# Nanobody design against PRELID2

The target is human PRELI domain-containing protein 2 (PRELID2): MGVSVDVHQVYKYPFEQVVASFLRKYPNPMDKNVISVKIMEEKRDESTGVIYRKRIAICQNVVPEILRKSLSTLVILCWKKVSILKVPNIQLEEESWLNPRERNMAIRSHCLTWTQYASMKEESVFRESMENPNWTEFIQRGRISITGVGFLNCVLETFASTFLRQGAQKGIRIMEMLLKEQCGAPLAE

The starting nanobody, numbered sequentially along its chain, is: EVQLVESGGGLVQPGGSLRLSCAASGFTFSSSNMYWVRQAPGKGLEWVSEISYSGSSTKYPDSVKGRFTISRDNAKNTLYLQMNSLRPEDTAVYYCARETPEYSSALSEGSEPTFDLRGQGTLVTVSS

In silico complex, binder last:
């Protein structure tokens, strides 16, 4: 039940540079949909060196504009029937575990908005590449499940999967731009 | 939808060989690190091989090193396991798996990813 979007990207930069760029990714002028990011909690485990961080991001809700521009009758009906989609902003919770000693970082995020009707979750890992220790693998799985709008659940899930994939591609492009700007040309093999 | 379909198992005598195949769909196979894992009767899952997304790096546990060879054909979205010099202790259901980004809830204690098992597996029985 629900839909998932999977991403695997290799950044040809060392782990430390990729993580530094990721942590500066937001707020970012190139992604104005992210209004603010606030660190809610940060802990360091002194025995392992793992840094835990919880952040809350507030984003513009672009769903109503996207649904309103649709010519599909089913999507227009969703727009008219689901008033909670019209909230001006959405909240996302992000938790991260950065392990500098093992050179990996795990990230878990989920949407705090619309929880009675939808589950929107994302899990990601940055780690040293198996093929080149100067490269970083990024592995991400996004899942969205919509309940509570009846027969339109599958239509909205299909539409959301396309949107999630486009968002992931945009995130990769932003990361590549930040890495090139901050760290120079990618490392060849 | 992600699908992994294993095939090629069967009954073989000790010292024999088998080649397992895994047909993959629903994700970008050529960008995923892939694994073979097995489950012997009454036991837990055991990792038996890994291969990087391009196929340039492979790893094996000591129990199968030198006898098993993992390979992939990214043009056909297919993962393989060549098993030679089979022993009765290799009897198990063999699964292919892709890497998923998942950690336990509190702290990461390593770089090991969680295996994403989707298929029914393929049974390999080694007996005389």
């Amino acid at each position: 039940m629900g839909v998932s979007v999977d991403v695997h990207q290799v950044y040809k930069y060392p782990f430390e540079q990729v993580v530094a760029s990721f942590l500066r990714k937001y707020p970012n002028p190139m992604d104005k949909n992210v209004i603010s990011v606030k660190i809610m909690e940060e802990k360091r485990d002194e025995s392992t060196g793992v840094i835990y961080r919880k952040r809350i991001a507030i984003c513009q809700n672009v769903v109503p504009e996207i649904l309103r521009k649709s010519l599909s009758t089913l999507v227009i009906l969703c727009w008219k029937k689901v008033s909670i989609l019209k909230v001006p902003n959405i909240q996302l919770e992000e938790e991260s575990w950065l392990n500098p000693r093992e050179r990996n970082m795990a990230i878990r995020s989920h949407c705090l908005t619309w929880t009675q009707y939808a589950s929107m979750k994302e899990e990601s890992v940055f780690r040293e590449s198996m093929e080149n220790p100067n490269w970083t693998e990024f592995i991400q799985r996004g899942r969205i499940s919509i309940t509570g709008v009846g027969f339109l659940n599958c239509v909205l899930e299909t539409f959301a999967s396309t949107f999630l994939r486009q968002g992931a591609q945009k995130g990769i492009r932003i990361m590549e731009m930040l890495l090139k700007e901050q760290c120079g040309a990618p490392l060849a093999e | 939808e992600v699908q992994l379909v294993e095939s090629g198992g069967g009954l073989v005598q000790p010292g024999g060989s088998l080649r397992l195949s895994c047909a993959a769909s629903g994700f970008t196979f050529s960008s995923s690190n892939m694994y073979w894992v097995r489950q012997a009767p009454g036991k837990g899952l055991e990792w038996v091989s890994e291969i990087s997304y391009s196929g340039s790096s492979t790893k094996y546990p000591d129990s199968v090193k030198g006898r098993f060879t993992i390979s992939r054909d990214n043009a056909k979205n297919t993962l393989y396991l060549q098993m030679n010099s089979l022993r009765p202790e290799d009897t198990a259901v063999y699964y292919c798996a892709r890497e998923t980004p998942e950690y336990s809830s509190a702290l990461s204690e390593g770089s090991e990813p969680t295996f994403d098992l989707r298929g029914q597996g393929t049974l390999v029985t080694v007996s005389s």

All structures and changes in binding described here are computed predictions, not laboratory measurements.

Round 1. The binder takes tryptophan in place of Ser104 and tyrosine in place of Ser108, both in CDR3. The starting design has no reliable placement on the target, so neither serine has contacts to report. Under these mutations, predicted binding is as poor as before. The variant also fails to settle on a site, which suggests that these two aromatic rings are not enough to anchor the loop. The starting design remains the current lead.

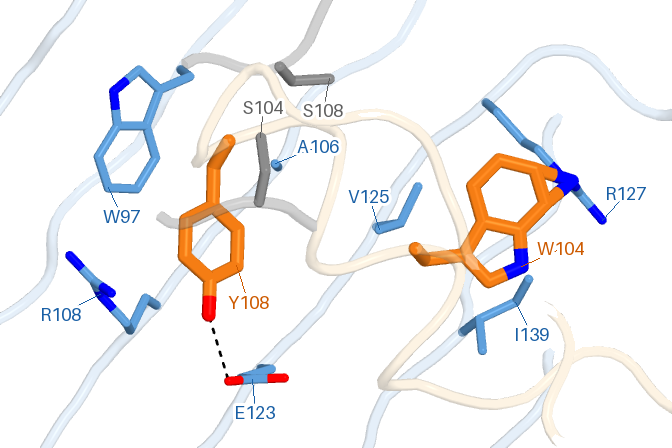
Trp104 and Tyr108 (new side chains orange, old gray) are shown with target residues (blue) including Trp97, Val125 and Arg127, the old binder overlaid on the new pose. Throughout, dashed lines are the polar contacts of just the one model drawn; a bond that most other predictions lack is treated as absent in the text.

Round 2. Histidine goes in place of Ser52 in CDR2, with arginine in place of Glu102 and serine in place of Ala106 in CDR3. None of the old residues has an assignable partner. The mutations leave the nanobody an equally poor binder in the prediction, and they are dropped. Its position on the target is still uncertain, so there are no contacts to interpret.

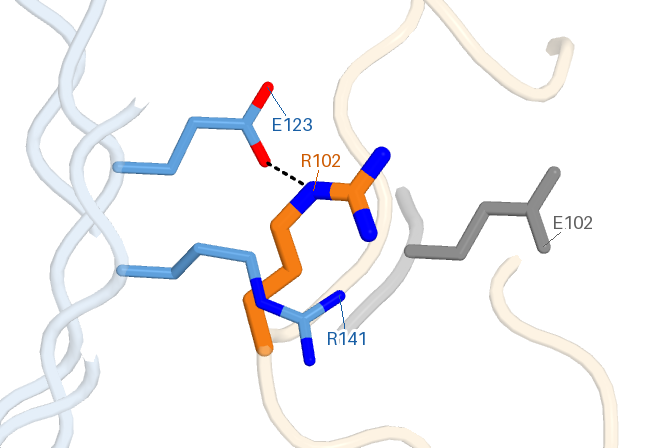
Arginine in place of Glu102 is shown with target Glu123 and Arg141, the old binder overlaid on the new pose.

Round 3. CDR3 takes tryptophan in place of Ser104, phenylalanine in place of Ser105 and tyrosine in place of Ser108, three serines without defined contacts. In silico, the mutations should raise affinity for the target greatly, and the variant becomes the current lead. Trp104 lies against target Asn104, Val125 and Arg127, while Phe105 rests on target Trp97, Ala106, Ile107, Arg108 and Glu123. Tyr108 touches target Val50, Trp97 and Ala106 and hydrogen-bonds to target Asn104. Only Phe105 distinguishes this design from round 1, so it is decisive in this background, probably by completing an aromatic patch that buries a broad area of the target's strands. Whether it would suffice without the other two rings is untested.

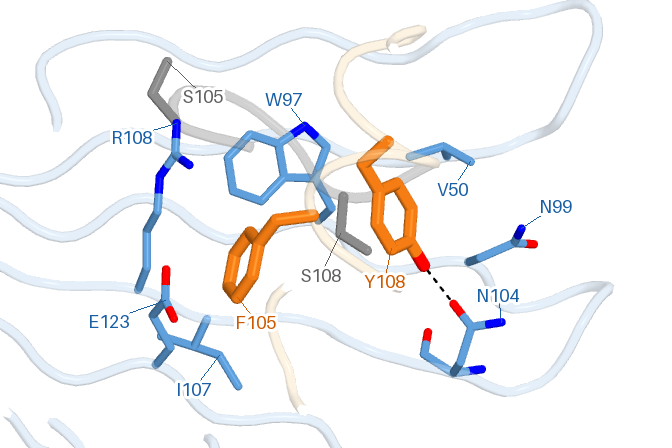
Phe105 and Tyr108 are shown with target residues including Val50, Trp97, Asn104 and Arg108, the old binder overlaid on the new pose.

Round 4. The mutation is phenylalanine in place of Thr100, a CDR3 residue that touches target Arg141. The binder with Phe100 should bind the target about as avidly as the current lead, so threonine stays. The ring keeps the contact with Arg141 and also reaches target Asp6 and His8. Meanwhile, binder Pro101 exchanges target Gln140 and Arg141 for Ser124 and Val125, so the loop may simply be trading one set of contacts for another.

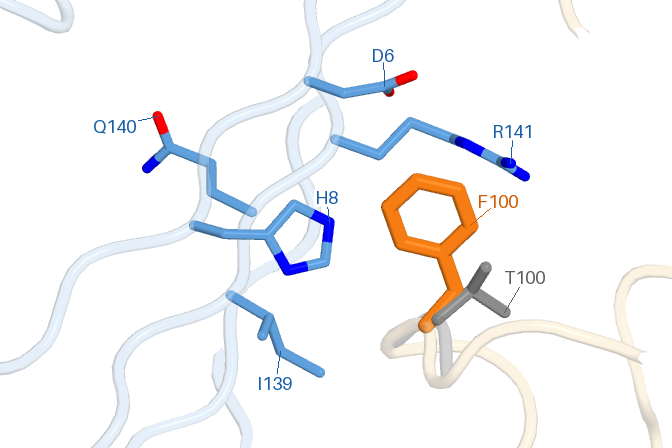
Phenylalanine in place of Thr100 is shown with target residues including Asp6, His8 and Arg141.

Round 5. Arginine goes in place of Lys59 in CDR2, and lysine in place of Arg98 in CDR3. Lys59 touches target Met130 near the like-charged Arg127, and Arg98 forms a salt bridge with target Asp6 close to target Arg141. With these mutations, the binder may well bind the target just as before, and the current lead stands. Lys98 preserves the salt bridge, Arg59 loses Met130, and binder Tyr108 gains a hydrogen bond to the backbone of target Asn99. Both positions remain positive and near target arginines, which probably explains the small effect.

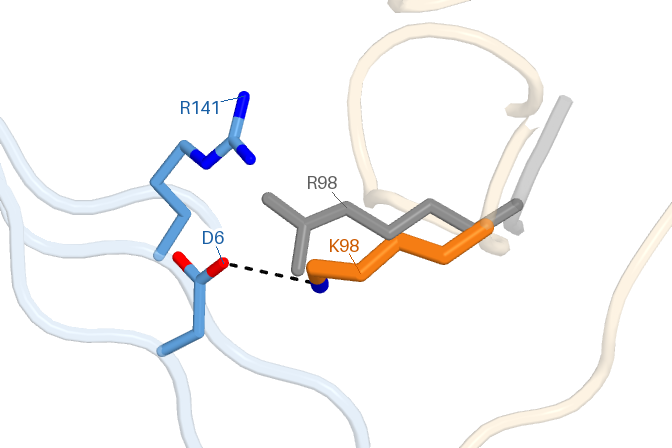
Lysine in place of Arg98 is shown with target Asp6 and Arg141.

Round 6. Arginine in place of Lys59 and lysine in place of Arg98 are combined with tryptophan in place of Phe115 and glutamate in place of Leu117. Lys59 and Arg98 have the partners just described, while Phe115 and Leu117, late in CDR3, make no consistent target contact. Against the current lead, this variant wins on predicted affinity, and all four mutations are carried forward. Glu117 lies against target Arg141 and forms a salt bridge with it, and Lys98 still pairs with target Asp6. Arg59 and Trp115 have no lasting partner. Binder Glu102 gives up its salt bridges to target Arg141 and Arg143 but also escapes the like charge of target Glu123. Given round 5, the gain probably involves the two added mutations. The new charge pair is the most visible explanation, although Glu117 is never tested apart from Trp115.

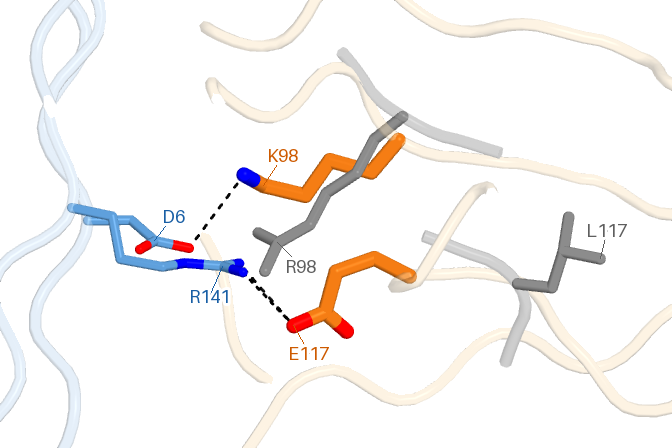
Lysine in place of Arg98 and glutamate in place of Leu117 are shown with target Asp6 and Arg141.

Round 7. The binder takes aspartate in place of Tyr53, whose ring in CDR2 lies against target His8, Val10, Glu131 and Glu137. Under this mutation, predicted binding to the target is far worse, and tyrosine is retained. Asp53 loses that packing and puts a negative charge near both glutamates. Binder Ser57 also loses its hydrogen bond to the backbone of target Met130, though binder Tyr35 gains one to target Arg127. Lost surface burial and charge repulsion probably both contribute.

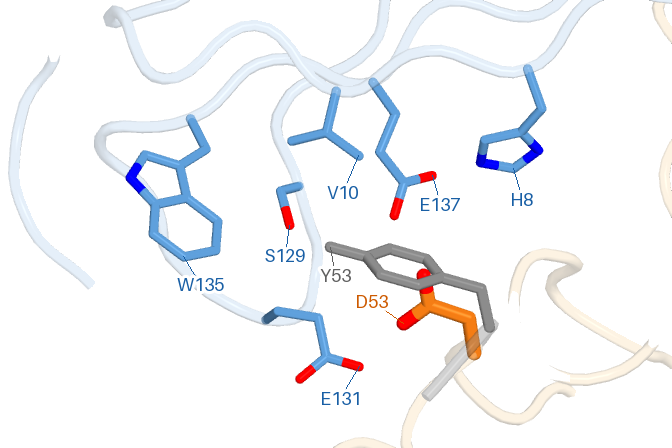
Aspartate in place of Tyr53 is shown with target residues including His8, Val10, Glu131 and Glu137.

Round 8. Tryptophan goes in place of Ser32 in CDR1, and lysine in place of Ser111 in CDR3. Neither serine consistently reaches the target. The pair leaves the nanobody about an equally good binder in the model, and the current lead is unchanged. Trp32 covers target Asp6, Val7, His8 and Ile139, while Lys111 finds no partner. Among smaller shifts, binder Asn33 leaves target Met130 and binder Arg59 meets it. The contacts do not explain why the added packing brings no clear gain.

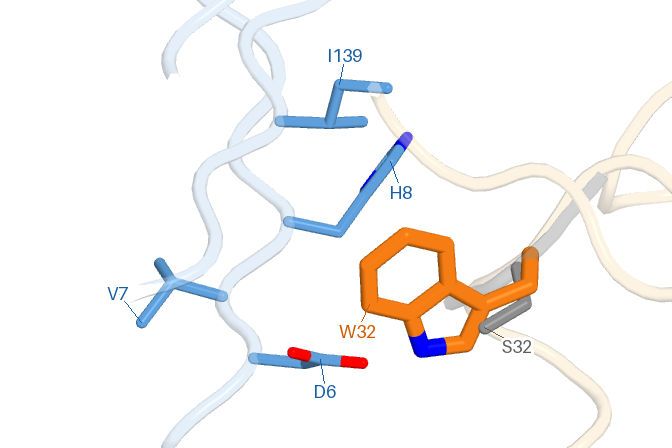
Tryptophan in place of Ser32 is shown with target Asp6, Val7, His8 and Ile139.

Round 9. Tryptophan in place of Tyr35 in CDR1 accompanies lysine in place of Ser111. Neither old residue has a stable target contact. In silico, these mutations should not appreciably alter affinity, and the variant is set aside. The new side chains do not engage the target either, which may be why little changes, although binder Asn33 loses target Met130 and binder Tyr53 loses target His8.

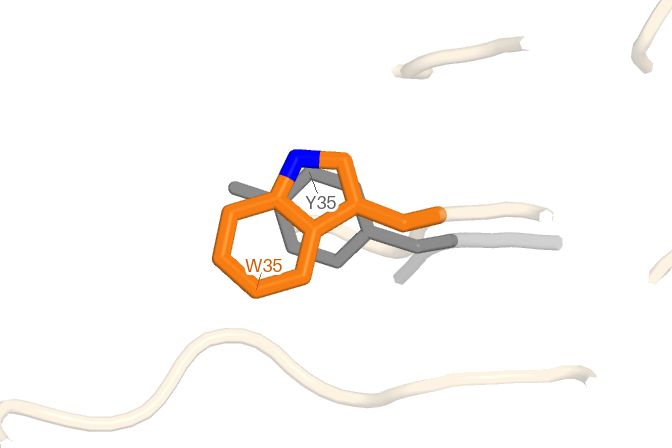
Tryptophan in place of Tyr35 is shown, with no target residue near enough to draw.

Round 10. The binder takes tryptophan in place of Ser32, tryptophan in place of Tyr35 and lysine in place of Ser111. All three old residues lack a regular partner on the target. The binder with these mutations should bind slightly more avidly than the current lead, and it takes over that role. Trp32 again covers target Asp6, Val7, His8 and Ile139, and binder Asn33 again loses target Met130. Trp32 is the only new residue with persistent contacts, making it a plausible contributor. However, it has the same partners in round 8, so contacts do not explain the small difference made by adding Trp35.

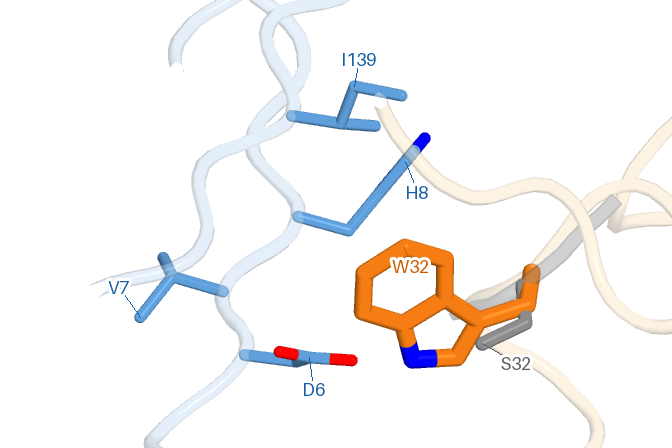
Binder Trp32 and the serine it replaces are shown with target Asp6, Val7, His8 and Ile139.

Round 11. Three starting residues return: tyrosine in place of Trp35, lysine in place of Arg59 and arginine in place of Lys98. In the current lead, Trp35 has no regular partner, Arg59 touches target Met130 near Arg127, and Lys98 pairs with target Asp6 near Arg141. With these reversions, the binder may well bind the target much as before, and they are not adopted. Arg98 keeps the salt bridge and also rests against Asp6, while Tyr35 and Lys59 make no lasting contact. Either positive residue appears to serve at position 98, and Trp35 seems dispensable here.

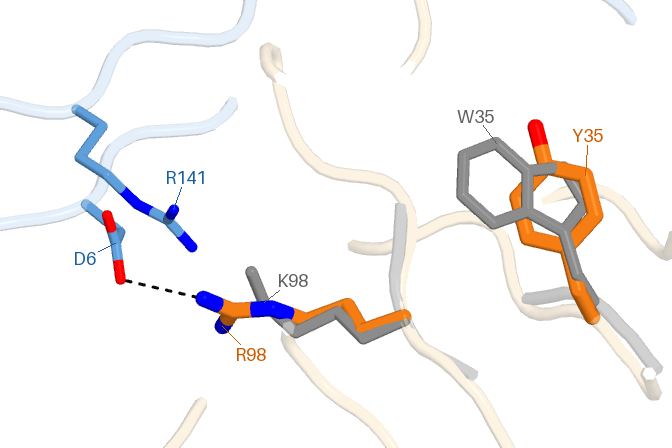
Arginine in place of Lys98 and tyrosine in place of Trp35 are shown with target Asp6 and Arg141.

Round 12. The mutation is asparagine in place of Thr100, which rests against target Arg141. Against the current lead, the Asn100 variant roughly ties on predicted affinity, so threonine stays. Asparagine keeps the same contact. Elsewhere, binder Ser31 meets target His8, binder Tyr53 gains a hydrogen bond to target Glu131, and binder Tyr108 loses one to the backbone of target Asn99. Together with round 4, this suggests that position 100 tolerates quite different side chains.

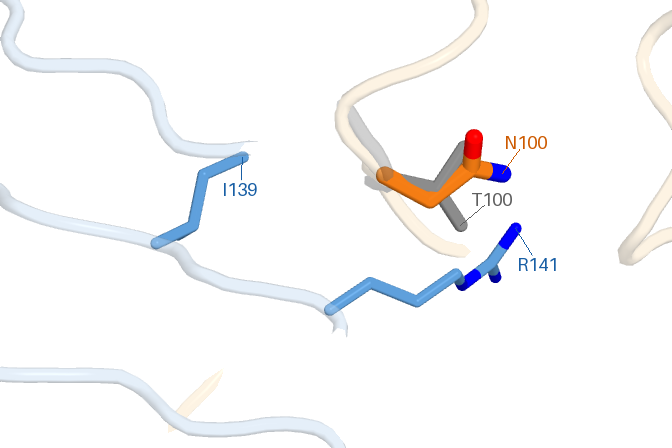
Asparagine in place of Thr100 is shown with target Ile139 and Arg141.

Round 13. Tyrosine goes in place of Trp35, lysine in place of Arg59 and arginine in place of Lys111. Of the old residues, only Arg59 engages the target, at Met130 and near Arg127. Under these mutations, modelled binding is essentially unaffected, and the current lead stands. Lys59 touches Met130, Tyr35 has no partner, and Arg111 approaches the like charge of target Arg108. Binder Asn33 loses a hydrogen bond to target Glu137, while binder Tyr53 gains one to target Glu131. Each mutation preserves charge or aromatic character, which probably keeps the net effect small.

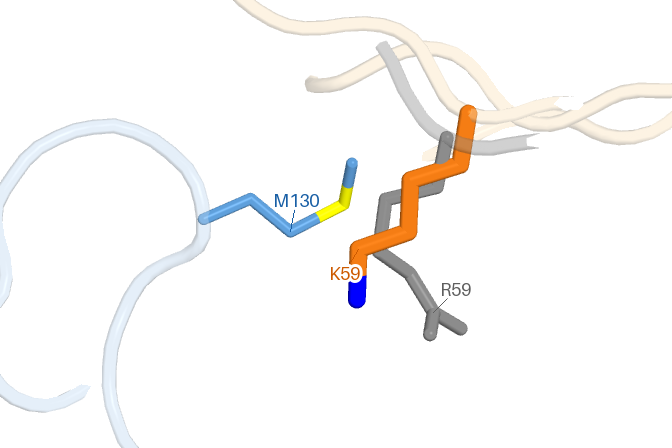
Lysine in place of Arg59 is shown with target Met130.

Round 14. Lysine in place of Arg59 is tested alone, where the arginine touches target Met130 and lies near target Arg127. The mutation is predicted to leave the nanobody about an equally good binder, and it is not kept. Lys59 has the same two neighbours, so the two positive side chains appear interchangeable here.

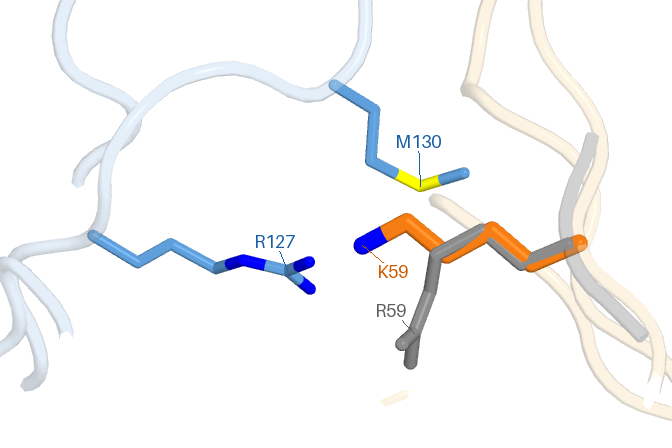
Lysine in place of Arg59 is shown with target Arg127 and Met130.

The best design overall comes from round 10, with a confidently modelled interface and far better predicted binding than the start. Its sequence is: EVQLVESGGGLVQPGGSLRLSCAASGFTFSSWNMWWVRQAPGKGLEWVSEISYSGSSTRYPDSVKGRFTISRDNAKNTLYLQMNSLRPEDTAVYYCAKETPEYWFALYEGKEPTWDERGQGTLVTVSS

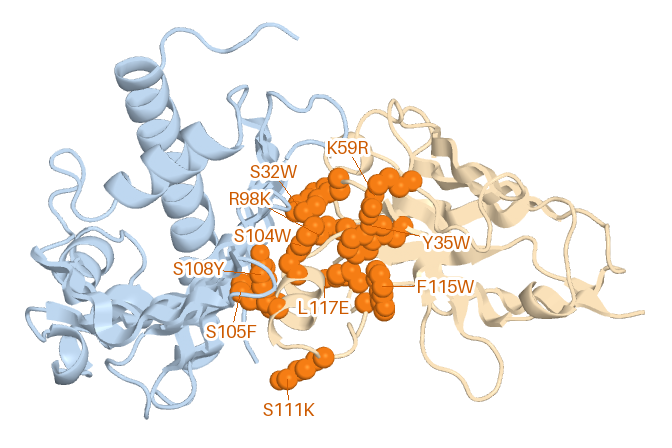
The whole final complex is shown with the target pale blue, the binder pale orange and the side chains that differ from the start as orange spheres.

Against PRELID2, the predictions favor aromatic side chains at binder positions 104, 105 and 108, covering the target's strands around Trp97, Ala106 and Val125, with Phe105 completing the set. They also favor keeping binder Tyr53 against target His8 and Val10. Nearby, binder serines 52, 54 and 56 hydrogen-bond to target Glu131, though their individual value is untested. Binder Trp32 extends the packing, but comes with only a slight gain, and only in combination.

The favored designs also match the target's charges. Lysine or arginine at binder position 98 pairs with target Asp6, and binder Asp116 and Glu117 pair with target Arg141. Binder Glu50 and Glu99 meet target Arg127, and binder Glu109 meets target Arg108. The alternatives tried at binder positions 35, 59, 100 and 111 make little predicted difference. The main things to avoid are reverting Phe105 to serine and replacing the ring at position 53 with a small acidic side chain beside target Glu131 and Glu137.